# Fitting an antibody to a cytochrome c oxidase subunit

How can an antibody cover a small hydrophobic patch while satisfying the exposed backbone and charged side chains around it? That was the problem posed by a site on a cytochrome c oxidase subunit from Pentapetalae, where a short loop joined a basic helix to an acidic one. All structures and binding effects described here were predicted by computer, and none was measured experimentally.

Target sequence: MAEIELKTAPADFRFPTTNQTRHCFTRYIEFHRCLAAKGEESVDCAKFAKYYRSLCPGEWVERWNEQRENGSFPGPL

Starting antibody Fv: VH: QVQLQQSGAELVKPGASVKISCKASGVTFTDYVYNWVKQRPGKGLEWIGQIFIKDDVINYNGKFKGKATLTADKSSSTAYMQLSSLSSEDSAVYFCAREDADLGPGNMAYWGQGTSVTVSS VL: DIQMTQTTSSLSASLGDRVTISCRASQDLKNYVNWYQQKPDGTVKLLIYYASKLASGVPSRFSGSGSGTDYSLTISNLEQEDIATYFCQQVYSATITFGGGTKLEIK

This is the structural model for those sequences.
Amino acid sequence: MAEIELKTAPADFRFPTTNQTRHCFTRYIEFHRCLAAKGEESVDCAKFAKYYRSLCPGEWVERWNEQRENGSFPGPL
Amino acid sequence: QVQLQQSGAELVKPGASVKISCKASGVTFTDYVYNWVKQRPGKGLEWIGQIFIKDDVINYNGKFKGKATLTADKSSSTAYMQLSSLSSEDSAVYFCAREDADLGPGNMAYWGQGTSVTVSS
Amino acid sequence: DIQMTQTTSSLSASLGDRVTISCRASQDLKNYVNWYQQKPDGTVKLLIYYASKLASGVPSRFSGSGSGTDYSLTISNLEQEDIATYFCQQVYSATITFGGGTKLEIK
């Protein structure tokens, strides 16, 4: 298997090729699942937000936000 | 009170390696992202990479892949950067910087004092 | 990589002046821009994050603005302690890049 370093997000986050991609996608999902369970204004979900906010490129977050809004988000939400 | 204390200046020969330390105090070390930044004399800032121990994330600027290696030691609350195969282009000041959790990606809210590395024959 | 350009490398102004430092990106950053101050002794400080939000402890005479590809840092009522080099930074891409810096001197 060829070892590939990726510096940008892969096109399909369901199959991450880096630890950053995997953890960003997972932490983003955790946050939005937490909001769904506890309400959009819950402060209890803040810990999940801090993990993806500090590590995840703006490009990935903006793409995921758009995908959630239009129903095409590839993760389990 | 957050403080980042970096190791002292290094004078090294071409072809050698150097390892710079960045000791964090006042916070839980594993909860934060630590970045490394290069500044050559009279030049701007170049991002080298980042490390987040809690989730085993280490990211590099591709220009520094193979040049820089980021590690950390939880027990001493210290981040490390090793630079290998040194040449004159590696002569610079190197900073570590910790992100704040609430300010978005790559926010370098807390900076170490810098470590000068001079590569000379 | 996203290129960040600060076309003004050096700038002189008088105490009390209003100074604006510009930064242009090679693509839309959607406000994922931070600003830093590096004092002559080498110490670095975060001033602005997310294009316009003021970091904790930063005097209110500093402000950030812009959108898309064009961003600015403004210092109102310039003080002696503002002698420094100012850097913009994009955090939109996974590869973080900085502008080349603008050195501010007081005349």

Numbering runs sequentially along each chain. Antibody residues carry VH or VL, and all others belong to the target. Each mutant was built from, and compared with, the best design so far, called the reference.

## CDR-L3 and the surrounding loops

The first mutant combined V to T at VH position 57, Y to E at VL position 92 and S to D at VL position 93. VH V57 had rested against target N19, Q20, H23 and L55. VL Y92 had covered G58 and E59, bonding to them backbone to backbone, while VL S93 grazed P57 and E59. Predicted binding was reduced, and no reliable pose emerged. The added carboxylates may have been repelled by the acidic helix.

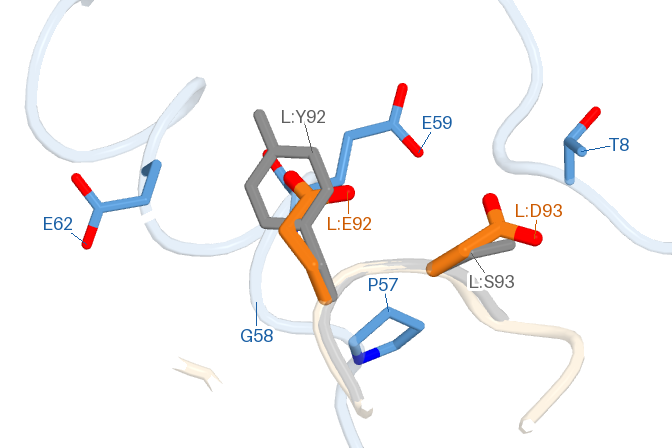
VL Y to E at position 92 and S to D at position 93, overlaid on the reference pose near target P57, G58 and E59, with old side chains gray, new ones orange and target residues blue. Throughout, dashed lines are the polar contacts of just the one model drawn; only those that persist from model to model count as bonds in the text.

Y to I at VL position 92 alone replaced the ring lying on G58 and E59. This mutant ranked worse and could not be placed with confidence. A branched side chain probably covered the exposed glycine backbone less well than a flat ring.

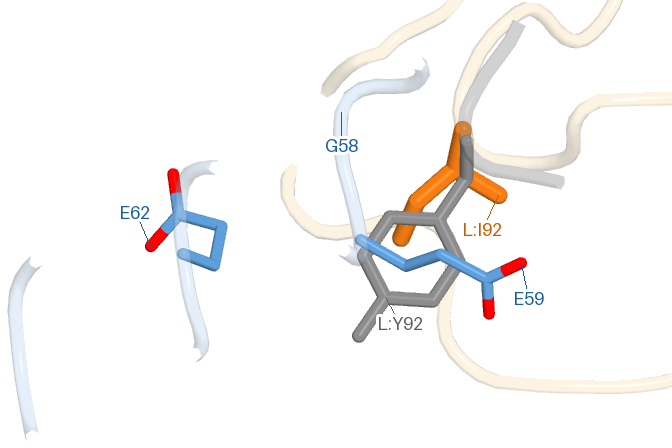
VL Y to I at position 92, beside target G58, E59 and E62.

In VH, F to N at position 52 came with A to M at position 101 and G to L at position 104. The phenylalanine had contacted Y51 and L55, the alanine K50, and the glycine, faintly, R53 and S54. The result was inferior by the score, with an uncertain pose. Lost aromatic packing or crowding in CDR-H3 could have been responsible.

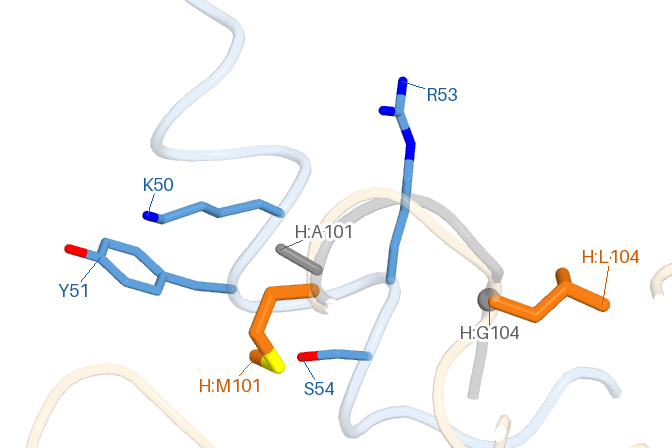
VH A to M at position 101 and G to L at position 104, overlaid on the reference pose near target K50, R53 and S54.

Next, G to N at VH position 106 joined Y to N at VL position 92 and A to Y at VL position 94. The original residues had, respectively, brushed S54, covered G58 and E59, and leaned on P57. Predicted binding was greatly reduced. Without a dependable pose, the loss could not be traced to any one mutation.

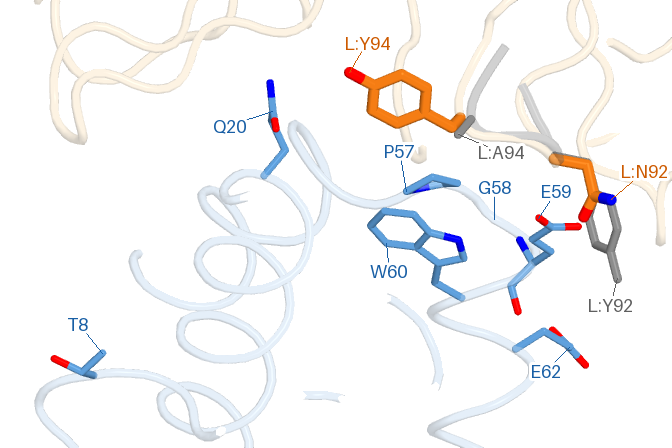
VL Y to N at position 92 and A to Y at position 94, near target P57, G58, E59 and W60.

Another mutant carried V to L at VH position 33, K to H at VL position 30 and A to F at VL position 94. The valine had touched S54 and L55, the lysine E62, and the alanine P57. It ranked far worse, and its placement was unresolved. Larger side chains at two close contacts may have held the surfaces apart.

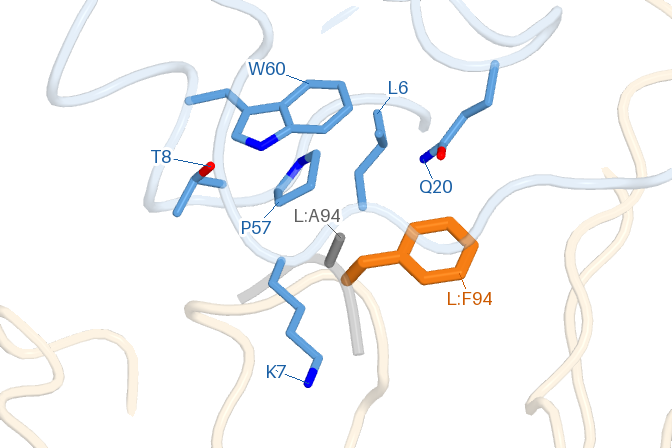
VL A to F at position 94, near target Q20, P57 and W60.

## The rim of the interface

T to L at VL position 95 altered a residue with no consistent target contact. Predicted binding was essentially unchanged, so the starting design remained the reference. The leucine found no lasting partner either, while P57 exchanged its contact with VL A94 for one with VH P105.

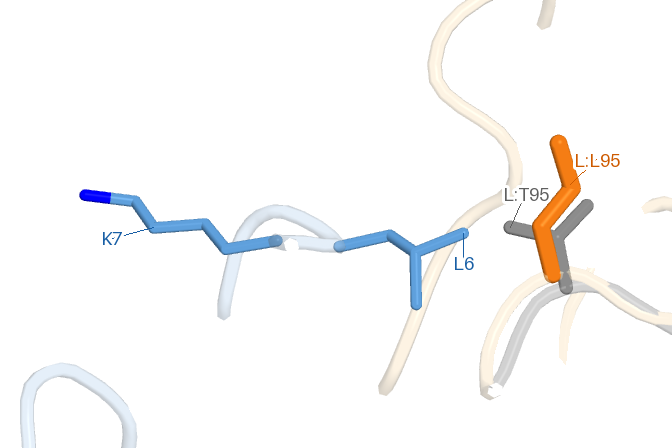
VL T to L at position 95, with target L6 and K7.

D to N at VH position 102 neutralized a side chain that had only skimmed K50. The mutant ranked about the same and was not kept. The asparagine skimmed R53 instead, suggesting that the charge had contributed little.

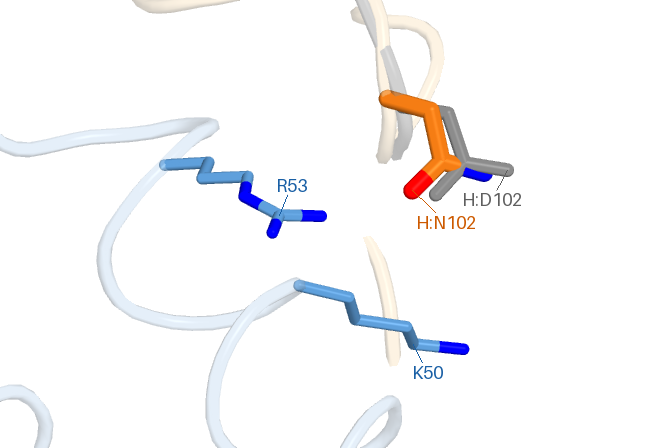
VH D to N at position 102, near target K50 and R53.

## The VH loops around target L55

F to V at VH position 52 and V to I at VH position 57 were combined with Y to N at VL position 92. Both VH residues had pressed on L55 and its surroundings, and the tyrosine on G58 and E59. The modelled interaction became much weaker, leaving no trustworthy pose. Removing aromatic surface from both chains was a plausible cause.

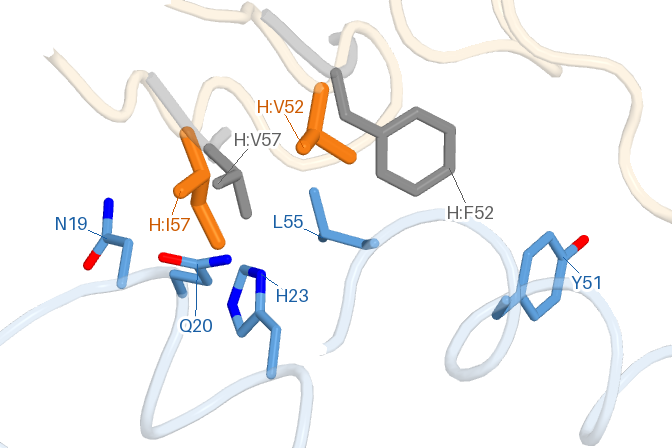
VH V to I at position 57 and F to V at position 52, overlaid on the reference pose near target H23, Y51 and L55.

P to Y at VH position 105 replaced a proline that sat against C56. The modelled interface improved greatly, and this mutant became the reference. The tyrosine lay along L55, C56 and P57 and hydrogen-bonded to Q20, while its backbone bonded to that of R53. VH V33 lost contact with L55. Tyrosine probably suited this spot because it offered a broad ring for the hydrophobic patch, a polar tip, and the backbone NH that proline lacks.

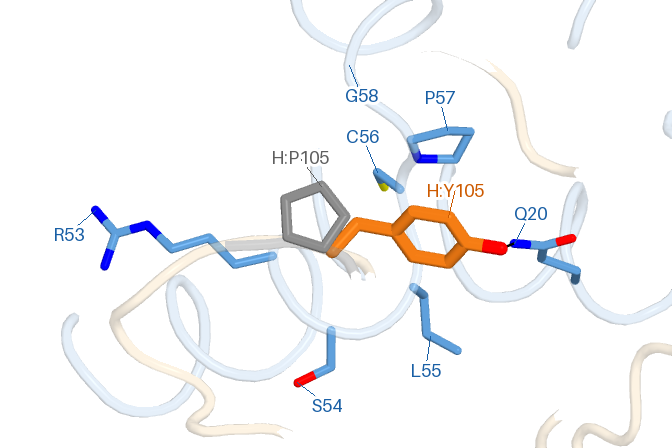
VH P to Y at position 105, among target Q20, R53, L55, C56 and P57.

## VL and the acidic helix

Y to F at VL position 92 removed the hydroxyl from the ring over G58 and E59. Predicted binding held steady, and tyrosine was retained. Phenylalanine preserved the packing and backbone bonds, which, together with the isoleucine result, suggested that the ring mattered more than its hydroxyl.

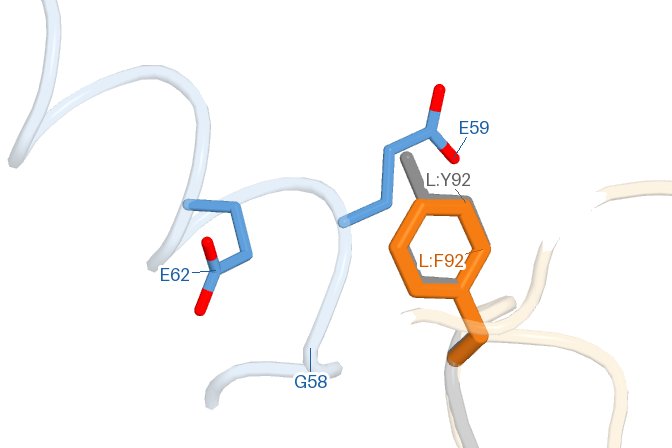
VL Y to F at position 92, beside target G58, E59 and E62.

D to N at VH position 31 and F to L at VH position 52 accompanied Y to N at VL position 32. The aspartate had lacked a stable contact, the phenylalanine had met Y51 and L55, and the tyrosine had covered G58 and E62, hydrogen-bonding to the latter. This mutant was far inferior by the score. VH L52 kept only L55, and VL N32 scarcely reached G58. VH K54 also lost Y51, and VH V57 lost L55. The smaller side chains probably left gaps on both sides.

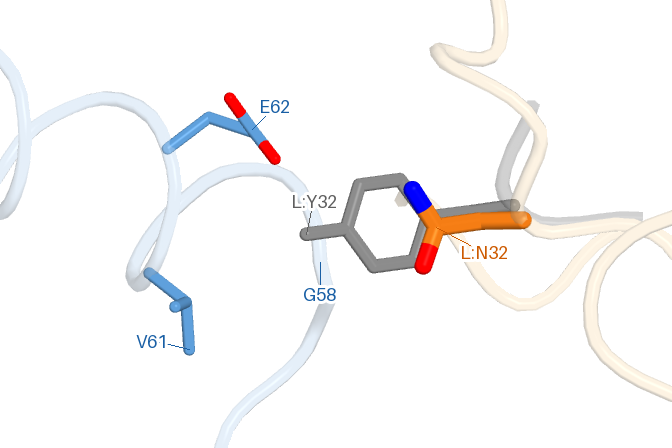
VL Y to N at position 32, near target G58, V61 and E62.

K to R at VL position 30 exchanged the basic residue resting on E62. The ranking hardly moved, and the reference stayed. Arginine formed salt bridges with E62 and E66, but such pairs may have gained little over contact with water.

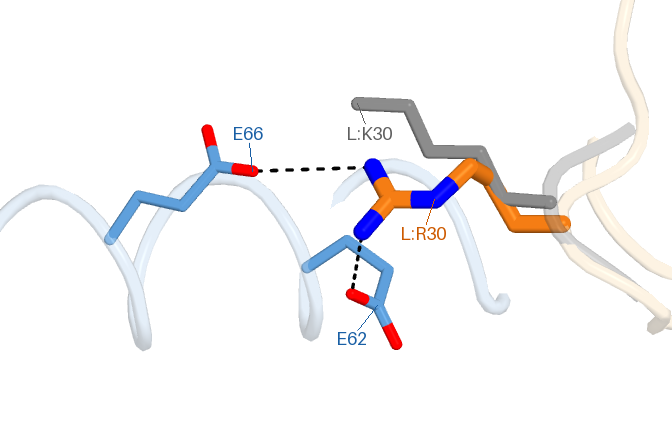
VL K to R at position 30, with target E62 and E66.

The same mutation then appeared with A to P at VH position 101 and A to S at VL position 94. The lysine had touched E62, and the alanines K50 and P57, respectively. Predicted binding was improved, and all three mutations entered the reference. VL R30 again bridged E62 and E66, VH P101 kept K50, VL S94 reached W60 as well as P57, and VH F52 gained S54. A stiffer CDR-H3 or the W60 contact may have helped, but neither was tested alone.

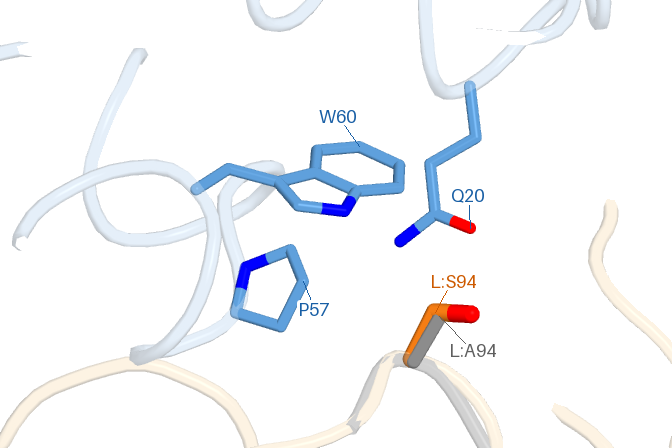
VL A to S at position 94, near target Q20, P57 and W60.

## Around target P57

Y to P at VH position 105 restored the starting residue where tyrosine had engaged Q20, R53 and L55 through P57. The modelled interface deteriorated sharply. Proline contacted only P57, and VL S94 lost W60, supporting the inference that the tyrosine anchored this region.

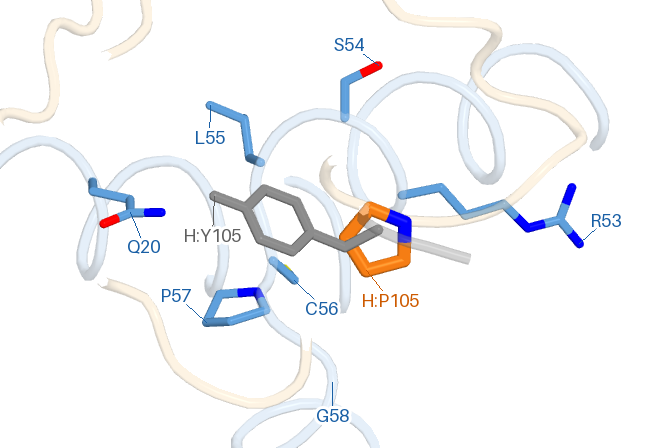
VH Y to P at position 105, among target Q20, R53, L55, C56 and P57.

S to H at VL position 94 enlarged the residue touching P57 and W60. The mutant ranked about level with the reference and was not adopted. Histidine held both contacts, so there seemed to be room for a modest polar ring.

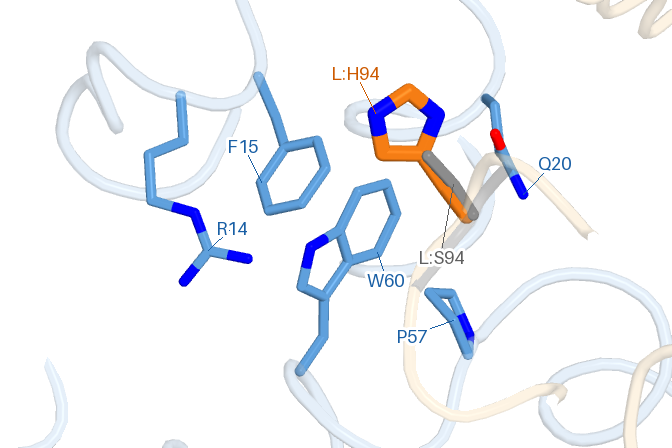
VL S to H at position 94, near target Q20, P57 and W60.

S to D at VL position 94 put a carboxylate at the same P57 and W60 contact. The modelled interaction got far weaker. The pose shifted, the aspartate kept only W60, and VH F52 lost S54. Since the larger histidine had been tolerated, the likely problem was a negative charge against a nonpolar surface.

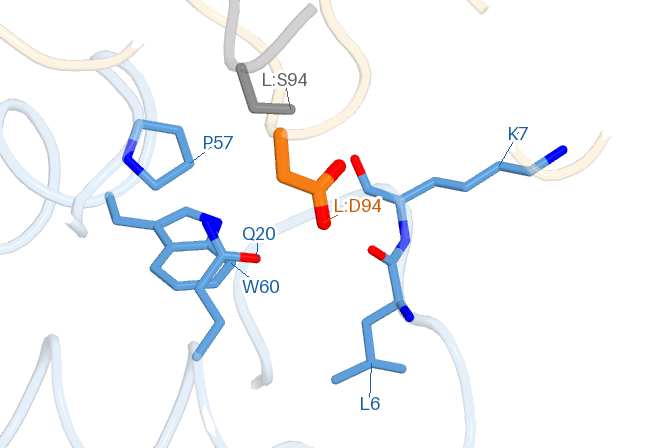
VL S to D at position 94, with target Q20, P57 and W60.

## The VH face opposite target S54

Within VH, F to Y at position 52 came with D to T at position 56 and P to E at position 101. The phenylalanine had lain against S54 and L55, the aspartate had made a backbone hydrogen bond to N19, and the proline had touched K50. Predicted binding was heavily reduced. VH E101 still met K50, but VH Y52 kept only L55 and VH T56 merely brushed N19. VH V33 lost S54, and VH K54 lost Y51. The whole face appeared to loosen, with no single cause identifiable.

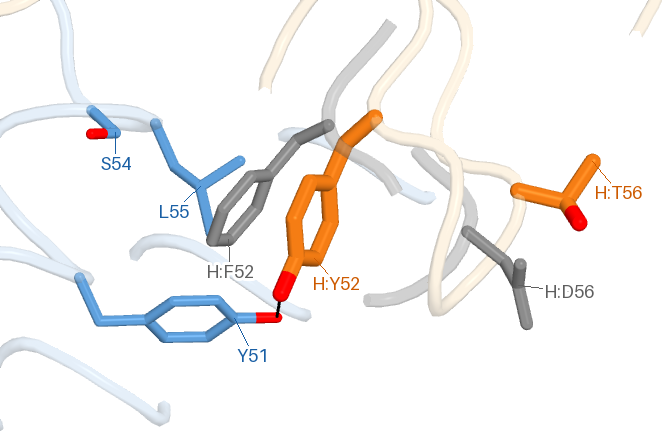
VH F to Y at position 52 and D to T at position 56, with target Y51, S54 and L55.

V to H at VH position 33 replaced a small hydrophobic contact with S54. The mutant ranked far worse. Histidine bonded to the S54 backbone and touched L55, and VH D102 gained K50. However, VH F52 lost S54, VH K54 lost Y51, and VH D56 lost its bond to N19. The larger ring probably made its contacts by displacing CDR-H2.

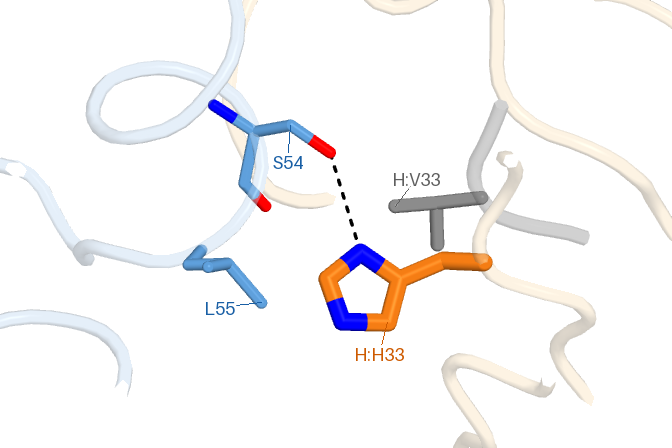
VH V to H at position 33, beside target S54 and L55.

## The whole interface

The best design carried A to P at VH position 101, P to Y at VH position 105, K to R at VL position 30 and A to S at VL position 94. It ranked far better than the start, and its interface was predicted with confidence.

Final antibody Fv: VH: QVQLQQSGAELVKPGASVKISCKASGVTFTDYVYNWVKQRPGKGLEWIGQIFIKDDVINYNGKFKGKATLTADKSSSTAYMQLSSLSSEDSAVYFCAREDPDLGYGNMAYWGQGTSVTVSS VL: DIQMTQTTSSLSASLGDRVTISCRASQDLRNYVNWYQQKPDGTVKLLIYYASKLASGVPSRFSGSGSGTDYSLTISNLEQEDIATYFCQQVYSSTITFGGGTKLEIK

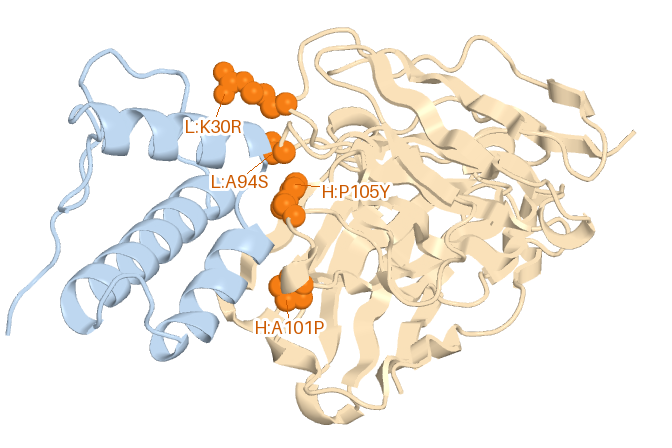
The final complex, with the target pale blue, the antibody pale orange and side chains that differ from the start as orange spheres.

Above all, the predictions favored tyrosine at VH position 105, covering target L55 through P57 while bonding to Q20 and R53. They also favored an aromatic ring at VL position 92, compact valine at VH position 33, and serine or histidine at VL position 94. VH F52, VH V57, VH P101 and VL Y32 appeared useful, although that evidence came only from combined mutations. Either lysine or arginine suited VL position 30, opposite the acidic helix.

The predictions disfavored aspartate beside P57 and W60, the removal of aromatic rings from the interface, and extra bulk at VH position 33. A new hydrogen bond or salt bridge was not enough in itself: the modelled site rewarded polar contacts that came with broad packing and left the neighbouring loops seated.